User: The target is a PIN domain-containing protein from Entotheonella: MRSLVVDASVAIKWFNPAEALAEYANLIRADYAHGHIALVVPVFWDYEIANGLNKAVARGDLNSEQGREAVCLILAVQATRVPLPSPVESYELSQRFQRSVYDSWYVALAQQIDGEFWTADRKLYNALQGQLPFVRWLGDYQSAASVSGTTEGDSP

The starting minibinder is: MSLLEKVKKLAEKYADDDDIEELRKEVEKIAEEEGNPGNAPWLLYIVTALIDLIKAARRQEEKQ

In silico complex, binder last:
Amino acid sequence: MRSLVVDASVAIKWFNPAEALAEYANLIRADYAHGHIALVVPVFWDYEIANGLNKAVARGDLNSEQGREAVCLILAVQATRVPLPSPVESYELSQRFQRSVYDSWYVALAQQIDGEFWTADRKLYNALQGQLPFVRWLGDYQSAASVSGTTEGDSP
Amino acid sequence: MSLLEKVKKLAEKYADDDDIEELRKEVEKIAEEEGNPGNAPWLLYIVTALIDLIKAARRQEEKQ
């Protein structure tokens, strides 16, 4: 079973259908529901999603009441929440990759569990994908069913 | 019962029942009861997400 780390840029799409790439995030959610993948996230994940929903309300994707209800539902996401054992490790990664400590926690977690980190943050992906092949772009996600049944049949 | 509690209860009910048409009808009823029938598509979106998350949680509990 593959272990996936997803950041708030992915998870917010479960609560805001106006988000670009929502269909790919929903494929991850479906694979999780069917037991094809495990989801593991850092403990601050909830606050990052709440912040993203606050911004979605500010730009009109959701009204204020919808935003409030979506924030209340974050806790229903029972992905395994993991505290990192040391902020020093995340700091050292942030120095190496020139990313924030919070971005580095996602990377550290994915490395720790020998898993994949899936993101819809283009700047973060571009900064890391050349050195860390386990960092994946949400728009490339394929469901477990699609992968097992995929042919080279891009017919015209 | 709060909207959140209604949504959670509905998702728990339909996590074992794949009658999507009945789910849609119940979501529309909740939206009408809340005085906002136009909210039904968004409510259906988040209930569908929550159903998946409940299924995943139940699989994890079965392993323990």

All structures and binding outcomes here are predictions, and none has been measured.

Can the binder mutations p.Leu4Phe, p.Ala49Leu and p.Ala57Pro be regarded as beneficial for engaging the target?

Model: No, they are predicted to be highly detrimental. Binder Leu4 originally touches target Cys72 and Leu73, Ala49 touches Arg29, and Ala57 touches Gln78, but the variant has no reliable placement. Proline may disrupt the third helix, though its effect is not isolated.

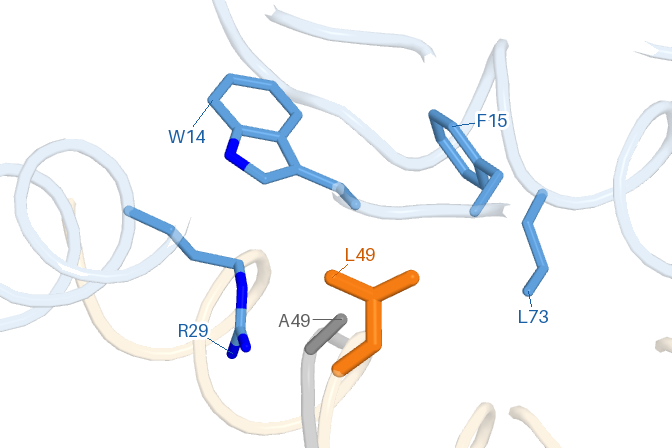
Binder p.Ala49Leu near target Trp14, Phe15, Arg29 and Leu73, with the old side chain gray, the new one orange and the target blue. Dashes in these pictures mark polar contacts in a single prediction; the text counts only contacts that most of the models share.

User: How do p.Leu3Asn, p.Ala49Glu, p.Ala57Ser and p.Gln60Ile affect recognition?

Model: Predicted recognition suffers greatly, and the docking becomes uncertain. Isoleucine cannot reproduce binder Gln60's hydrogen bond to target Tyr32, which may contribute.

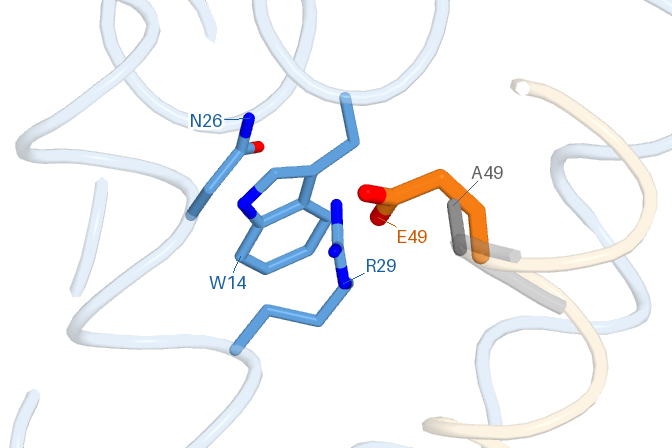
Binder p.Ala49Glu, overlaid on the earlier pose, near target Trp14, Asn26 and Arg29.

User: Is p.Leu3Ile with p.Leu53Pro and p.Arg59Asn an upgrade over the incumbent, the best design so far?

Model: No, it's a large predicted downgrade, with no dependable pose. Binder Leu53 normally rests against target Tyr32 and Val77. Proline there probably distorts the helix carrying most of the interface.

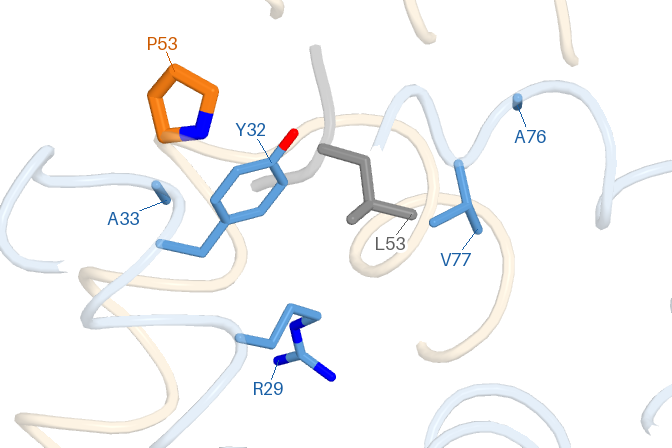
Binder p.Leu53Pro, overlaid on the earlier pose, near target Arg29, Tyr32 and Val77.

User: Is the p.Leu4Tyr, p.Tyr45Asn, p.Leu53Val, p.Ala56Gly variant an upgrade or a downgrade?

Model: A steep downgrade in predicted binding, leaving the placement unresolved. Binder Tyr45 covers target Trp14, Phe15 and Pro17. Shrinking it together with both Leu53 and Ala56, which flank target Tyr32, plausibly removes too much nonpolar surface.

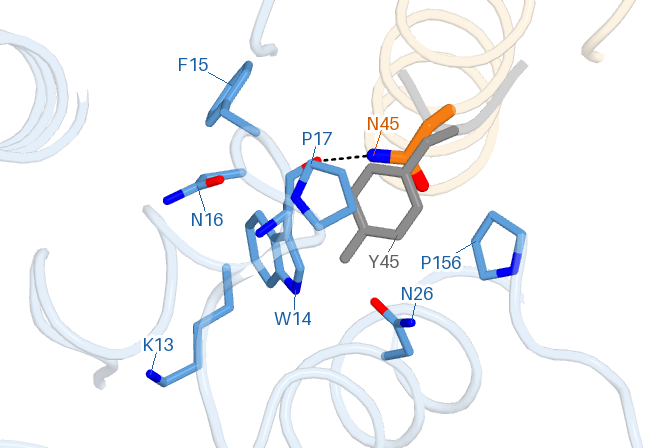
Binder p.Tyr45Asn near target Trp14, Phe15, Pro17 and Asn26.

User: Are p.Tyr45Val, p.Ile46Leu and p.Ala49Val beneficial?

Model: No, together they are computed to be inconsequential, so the starting design stays. Binder Val45 gives up tyrosine's hydrogen bonds to target Asn26 and the Lys13 backbone. However, Leu46 adds contacts with target Phe15 and Glu69, and Val49 with Trp14, Phe15 and Leu73, perhaps compensating.

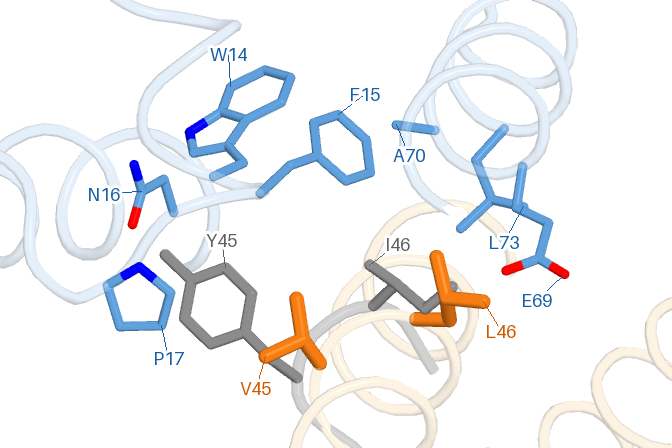
Binder p.Tyr45Val and p.Ile46Leu near target Phe15, Pro17, Glu69 and Leu73.

User: What do p.Ile46Phe, p.Leu50Trp, p.Leu53Met and p.Lys55Arg do to recognition?

Model: It suffers badly in the prediction. Binder Phe46 newly reaches target Glu69 and Ala70, Trp50 presses on Leu73 and Ala76, and Met53 adds Trp14 and Arg29, while Lys8 loses Leu73. These mostly richer contacts don't explain the loss, though two large rings beside target Leu73 might crowd it.

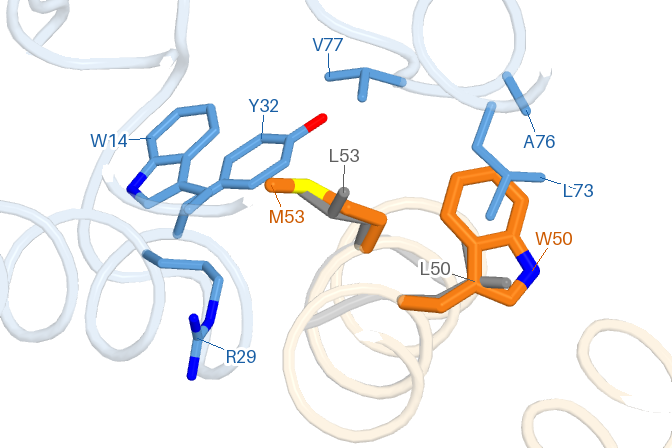
Binder p.Leu53Met and p.Leu50Trp near target Trp14, Tyr32, Leu73 and Ala76.

User: Do p.Leu4Lys, p.Trp42Asn and p.Asp52Glu improve on the incumbent?

Model: No, they make a major predicted downgrade with no credible docking. Binder Trp42 hydrogen-bonds to the target Phe15 backbone and contacts Pro17, Leu62, Gln66 and Glu69, a span asparagine is unlikely to cover. Lengthening binder Asp52 might also disturb its salt bridge with target Arg29.

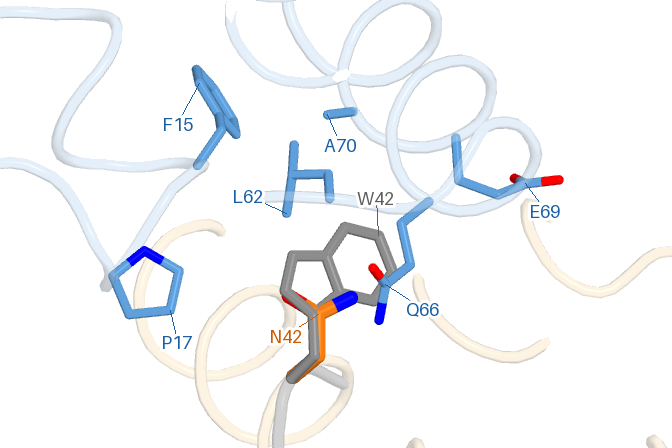
Binder p.Trp42Asn, overlaid on the earlier pose, near target Phe15, Leu62, Gln66 and Glu69.

User: Is p.Leu4Thr with p.Ile46Val and p.Thr48Asn an upgrade or a downgrade?

Model: A predicted upgrade, and the new incumbent. Binder Thr4 keeps target Cys72 and trades Leu73 for backbone and side-chain hydrogen bonds to Glu69, whose carboxylate suits a hydroxyl partner. Val46 retains target Leu73 and adds Phe15, while position 48 still only grazes Arg29. The hydrogen bonds are a plausible, unproven cause.

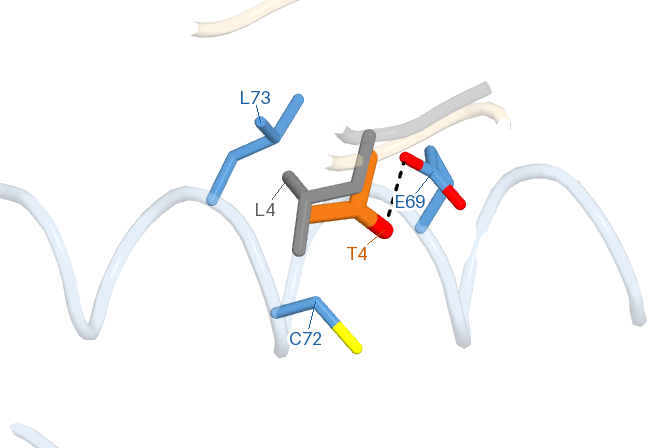
Binder p.Leu4Thr near target Glu69, Cys72 and Leu73.

User: Building on that, are p.Thr4Tyr, p.Tyr45Asp, p.Val46Tyr and p.Ala56Asn beneficial?

Model: No, they are modelled as severely detrimental, without a trustworthy pose. The binder gives up Thr4 and puts a charge at position 45, facing target Trp14 and Phe15. Burying a carboxylate against those rings would probably be costly.

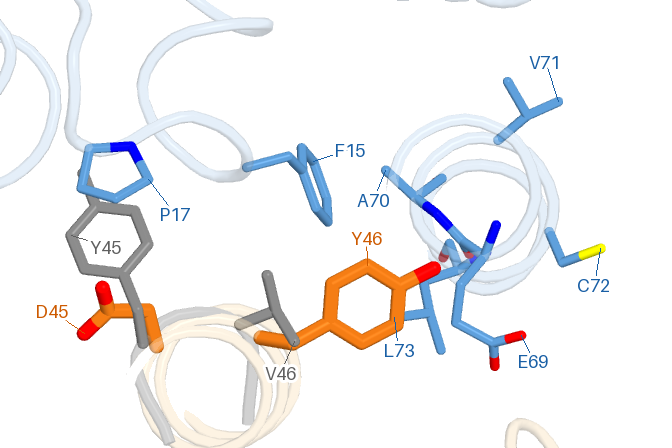
Binder p.Tyr45Asp and p.Val46Tyr, overlaid on the earlier pose, near target Phe15, Pro17 and Leu73.

User: How does recognition respond to p.Leu3Met, p.Lys8Leu, p.Val46Glu and p.Leu53Phe?

Model: It is predicted to fall sharply. Binder Met3 and Phe53 keep their predecessors' partners, and Leu8 adds target Leu73. Glu46 loses target Phe15 and sets a charge against hydrophobic Leu73, making it the likeliest culprit.

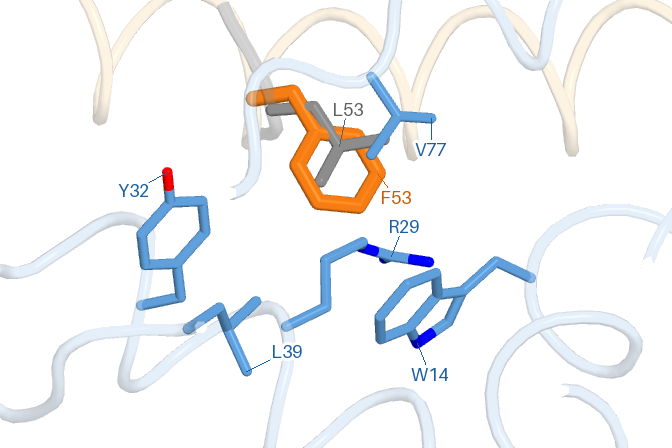
Binder p.Leu53Phe near target Trp14, Arg29, Tyr32 and Val77.

User: Is p.Thr4Leu with p.Lys9Ala and p.Asn48Thr an upgrade over the incumbent?

Model: No, it's a predicted downgrade. Binder Leu4 regains target Leu73 but forfeits the hydrogen bonds to Glu69. Positions 9 and 48 have little or no target contact either way, which supports, without proving, a role for Thr4.

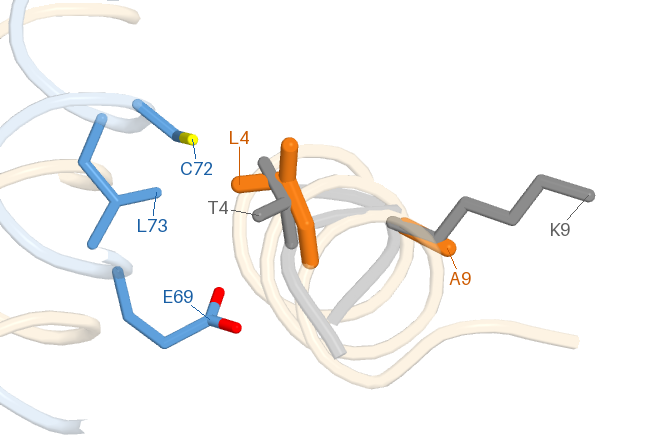
Binder p.Thr4Leu and p.Lys9Ala, with target Glu69, Cys72 and Leu73.

User: Which way do p.Leu3Arg, p.Asn48Glu, p.Arg59His and p.Glu61Leu move binding?

Model: Downward, by prediction. Binder Arg3 gains salt bridges with target Glu65 and Glu69, His59 preserves the contacts with Ala33 and His34, Glu48 only skims Arg29, and Leu61 loses a faint touch on Gln78. The contacts leave this decline unexplained.

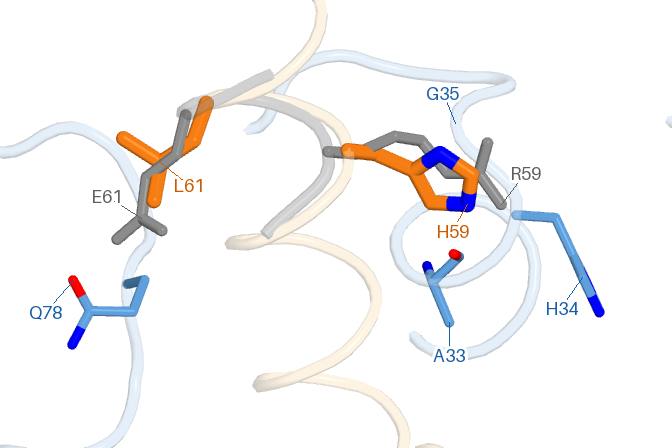
Binder p.Arg59His and p.Glu61Leu near target Ala33, His34 and Gln78.

User: Can p.Thr4Val, p.Lys8Arg, p.Ala49Leu and p.Arg59Phe be considered beneficial?

Model: No, they are expected to be detrimental to binding. Binder Val4 loses the hydrogen bonds to target Glu69, Phe59 loses the one to the Ala33 backbone, and Arg8 loosens contact with Ala76. Leu49 reaches target Trp14 and Phe15, apparently without making up the difference.

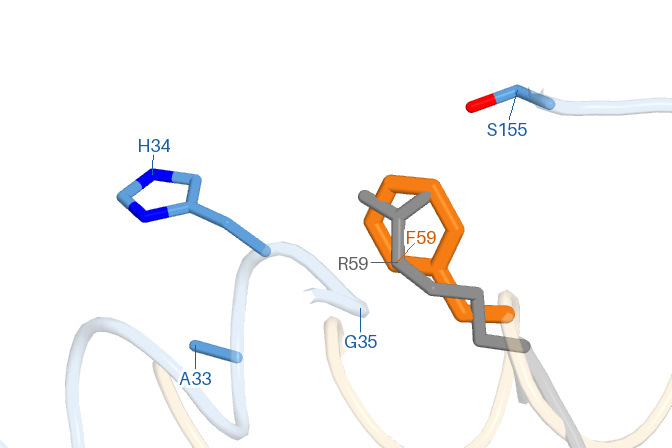
Binder p.Arg59Phe near target Ala33, His34 and Gly35.

User: What is the effect of p.Tyr45His, p.Val46Ala and p.Leu53Ile on recognition?

Model: Modelled recognition suffers heavily. Binder His45 hydrogen-bonds to the target Trp14 backbone instead of Lys13 and Asn26. Ala46 loses target Phe15 and scarcely reaches Leu73, while Ile53 keeps Val77 but drops Trp14, Arg29 and Tyr32. The hydrophobic surface seems underfilled.

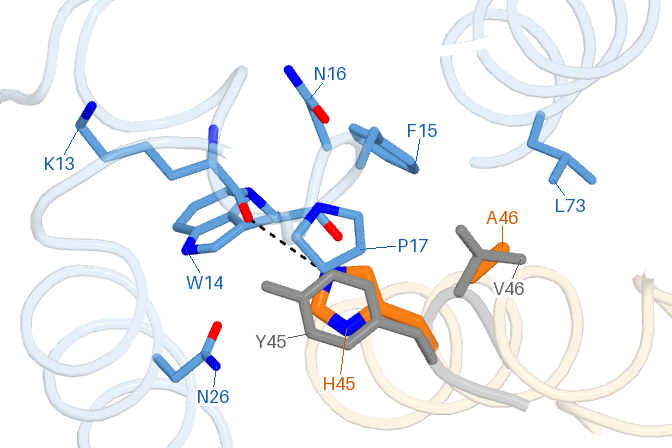
Binder p.Tyr45His and p.Val46Ala near target Trp14, Phe15, Pro17 and Leu73.

User: Do p.Val46Met, p.Lys55Val and p.Ala57Asn beat the incumbent?

Model: No, they are a large predicted downgrade. Binder Met46 adds target Ala70, Val55 withdraws from Ala33, and Asn57 keeps Gln78. Meanwhile, binder Trp42 loses its hydrogen bond to target Phe15, and Leu53 loses Arg29. The longer methionine may shift the helix.

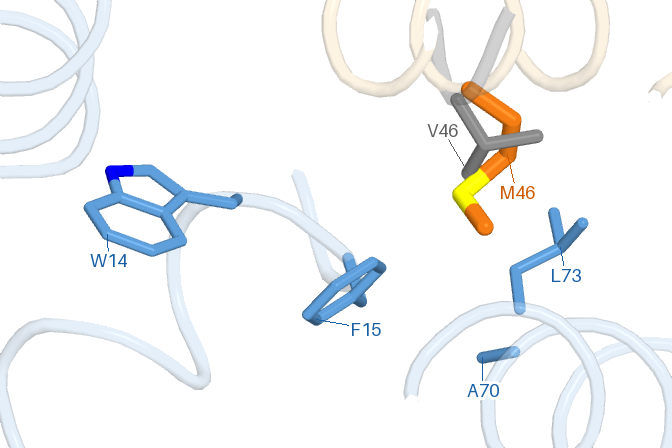
Binder p.Val46Met near target Phe15, Ala70 and Leu73.

User: Is the p.Lys6Arg, p.Lys8Met, p.Ile51Val, p.Leu53Phe variant an upgrade or a downgrade?

Model: An upgrade in predicted binding, and it becomes the incumbent. Binder Met8 adds target Leu73 to its Ala76 contact, and Phe53 keeps Trp14, Arg29, Tyr32 and Val77 while adding Gln78. Arg6 and Val51 make no lasting target contact. Better nonpolar coverage may be responsible, although Phe53 also appeared in the unsuccessful Glu46 variant.

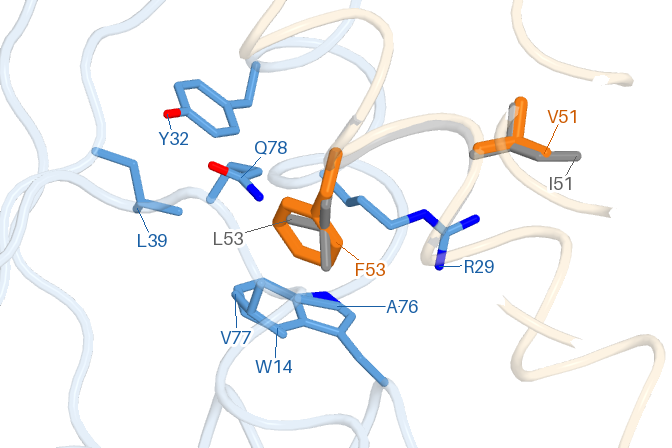
Binder p.Leu53Phe and p.Ile51Val, with target Trp14, Arg29, Tyr32, Val77 and Gln78.

User: Which design is best overall, and what does this target want?

Model: That last variant, predicted to bind far better than the start: MSLTERVMKLAEKYADDDDIEELRKEVEKIAEEEGNPGNAPWLLYVVNALVDFIKAARRQEEKQ

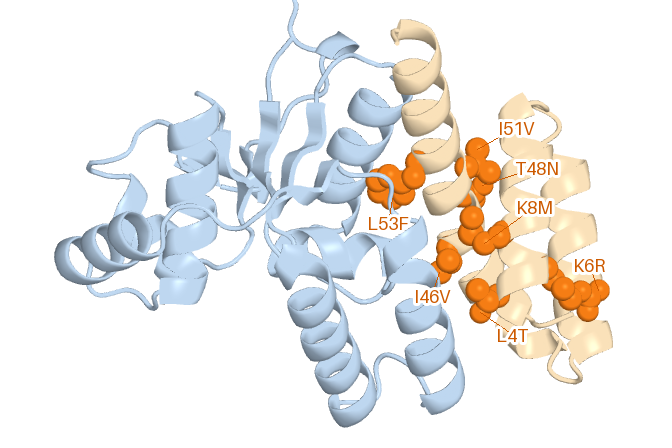
The final complex, with the target pale blue, the binder pale orange and side chains differing from the start as orange spheres.

On the binder's first helix, the predictions favor a small hydrogen-bond donor, Thr4, at target Glu69, and nonpolar Met8 over Leu73 and Ala76.

On the third helix, they favor Trp42 beside target Phe15, Leu62 and Gln66, Tyr45 or another hydrophobic cover for Phe15 and Pro17, a branched aliphatic residue at 46, and phenylalanine or leucine at 53 against Tyr32 and Val77. The best design also retains binder Asp52's salt bridge to target Arg29, and hydrogen bonds from Asn39 to Gln66, Arg59 to Ala33 and Gln60 to Tyr32.

Because mutations came in groups, individual preferences remain inferences. The predictions argue against prolines in the third helix, charges at 45 or 46, aromatic or methionine side chains at 46, and shrinking hydrophobic anchors without compensation. Extra contacts alone do not ensure better predicted binding.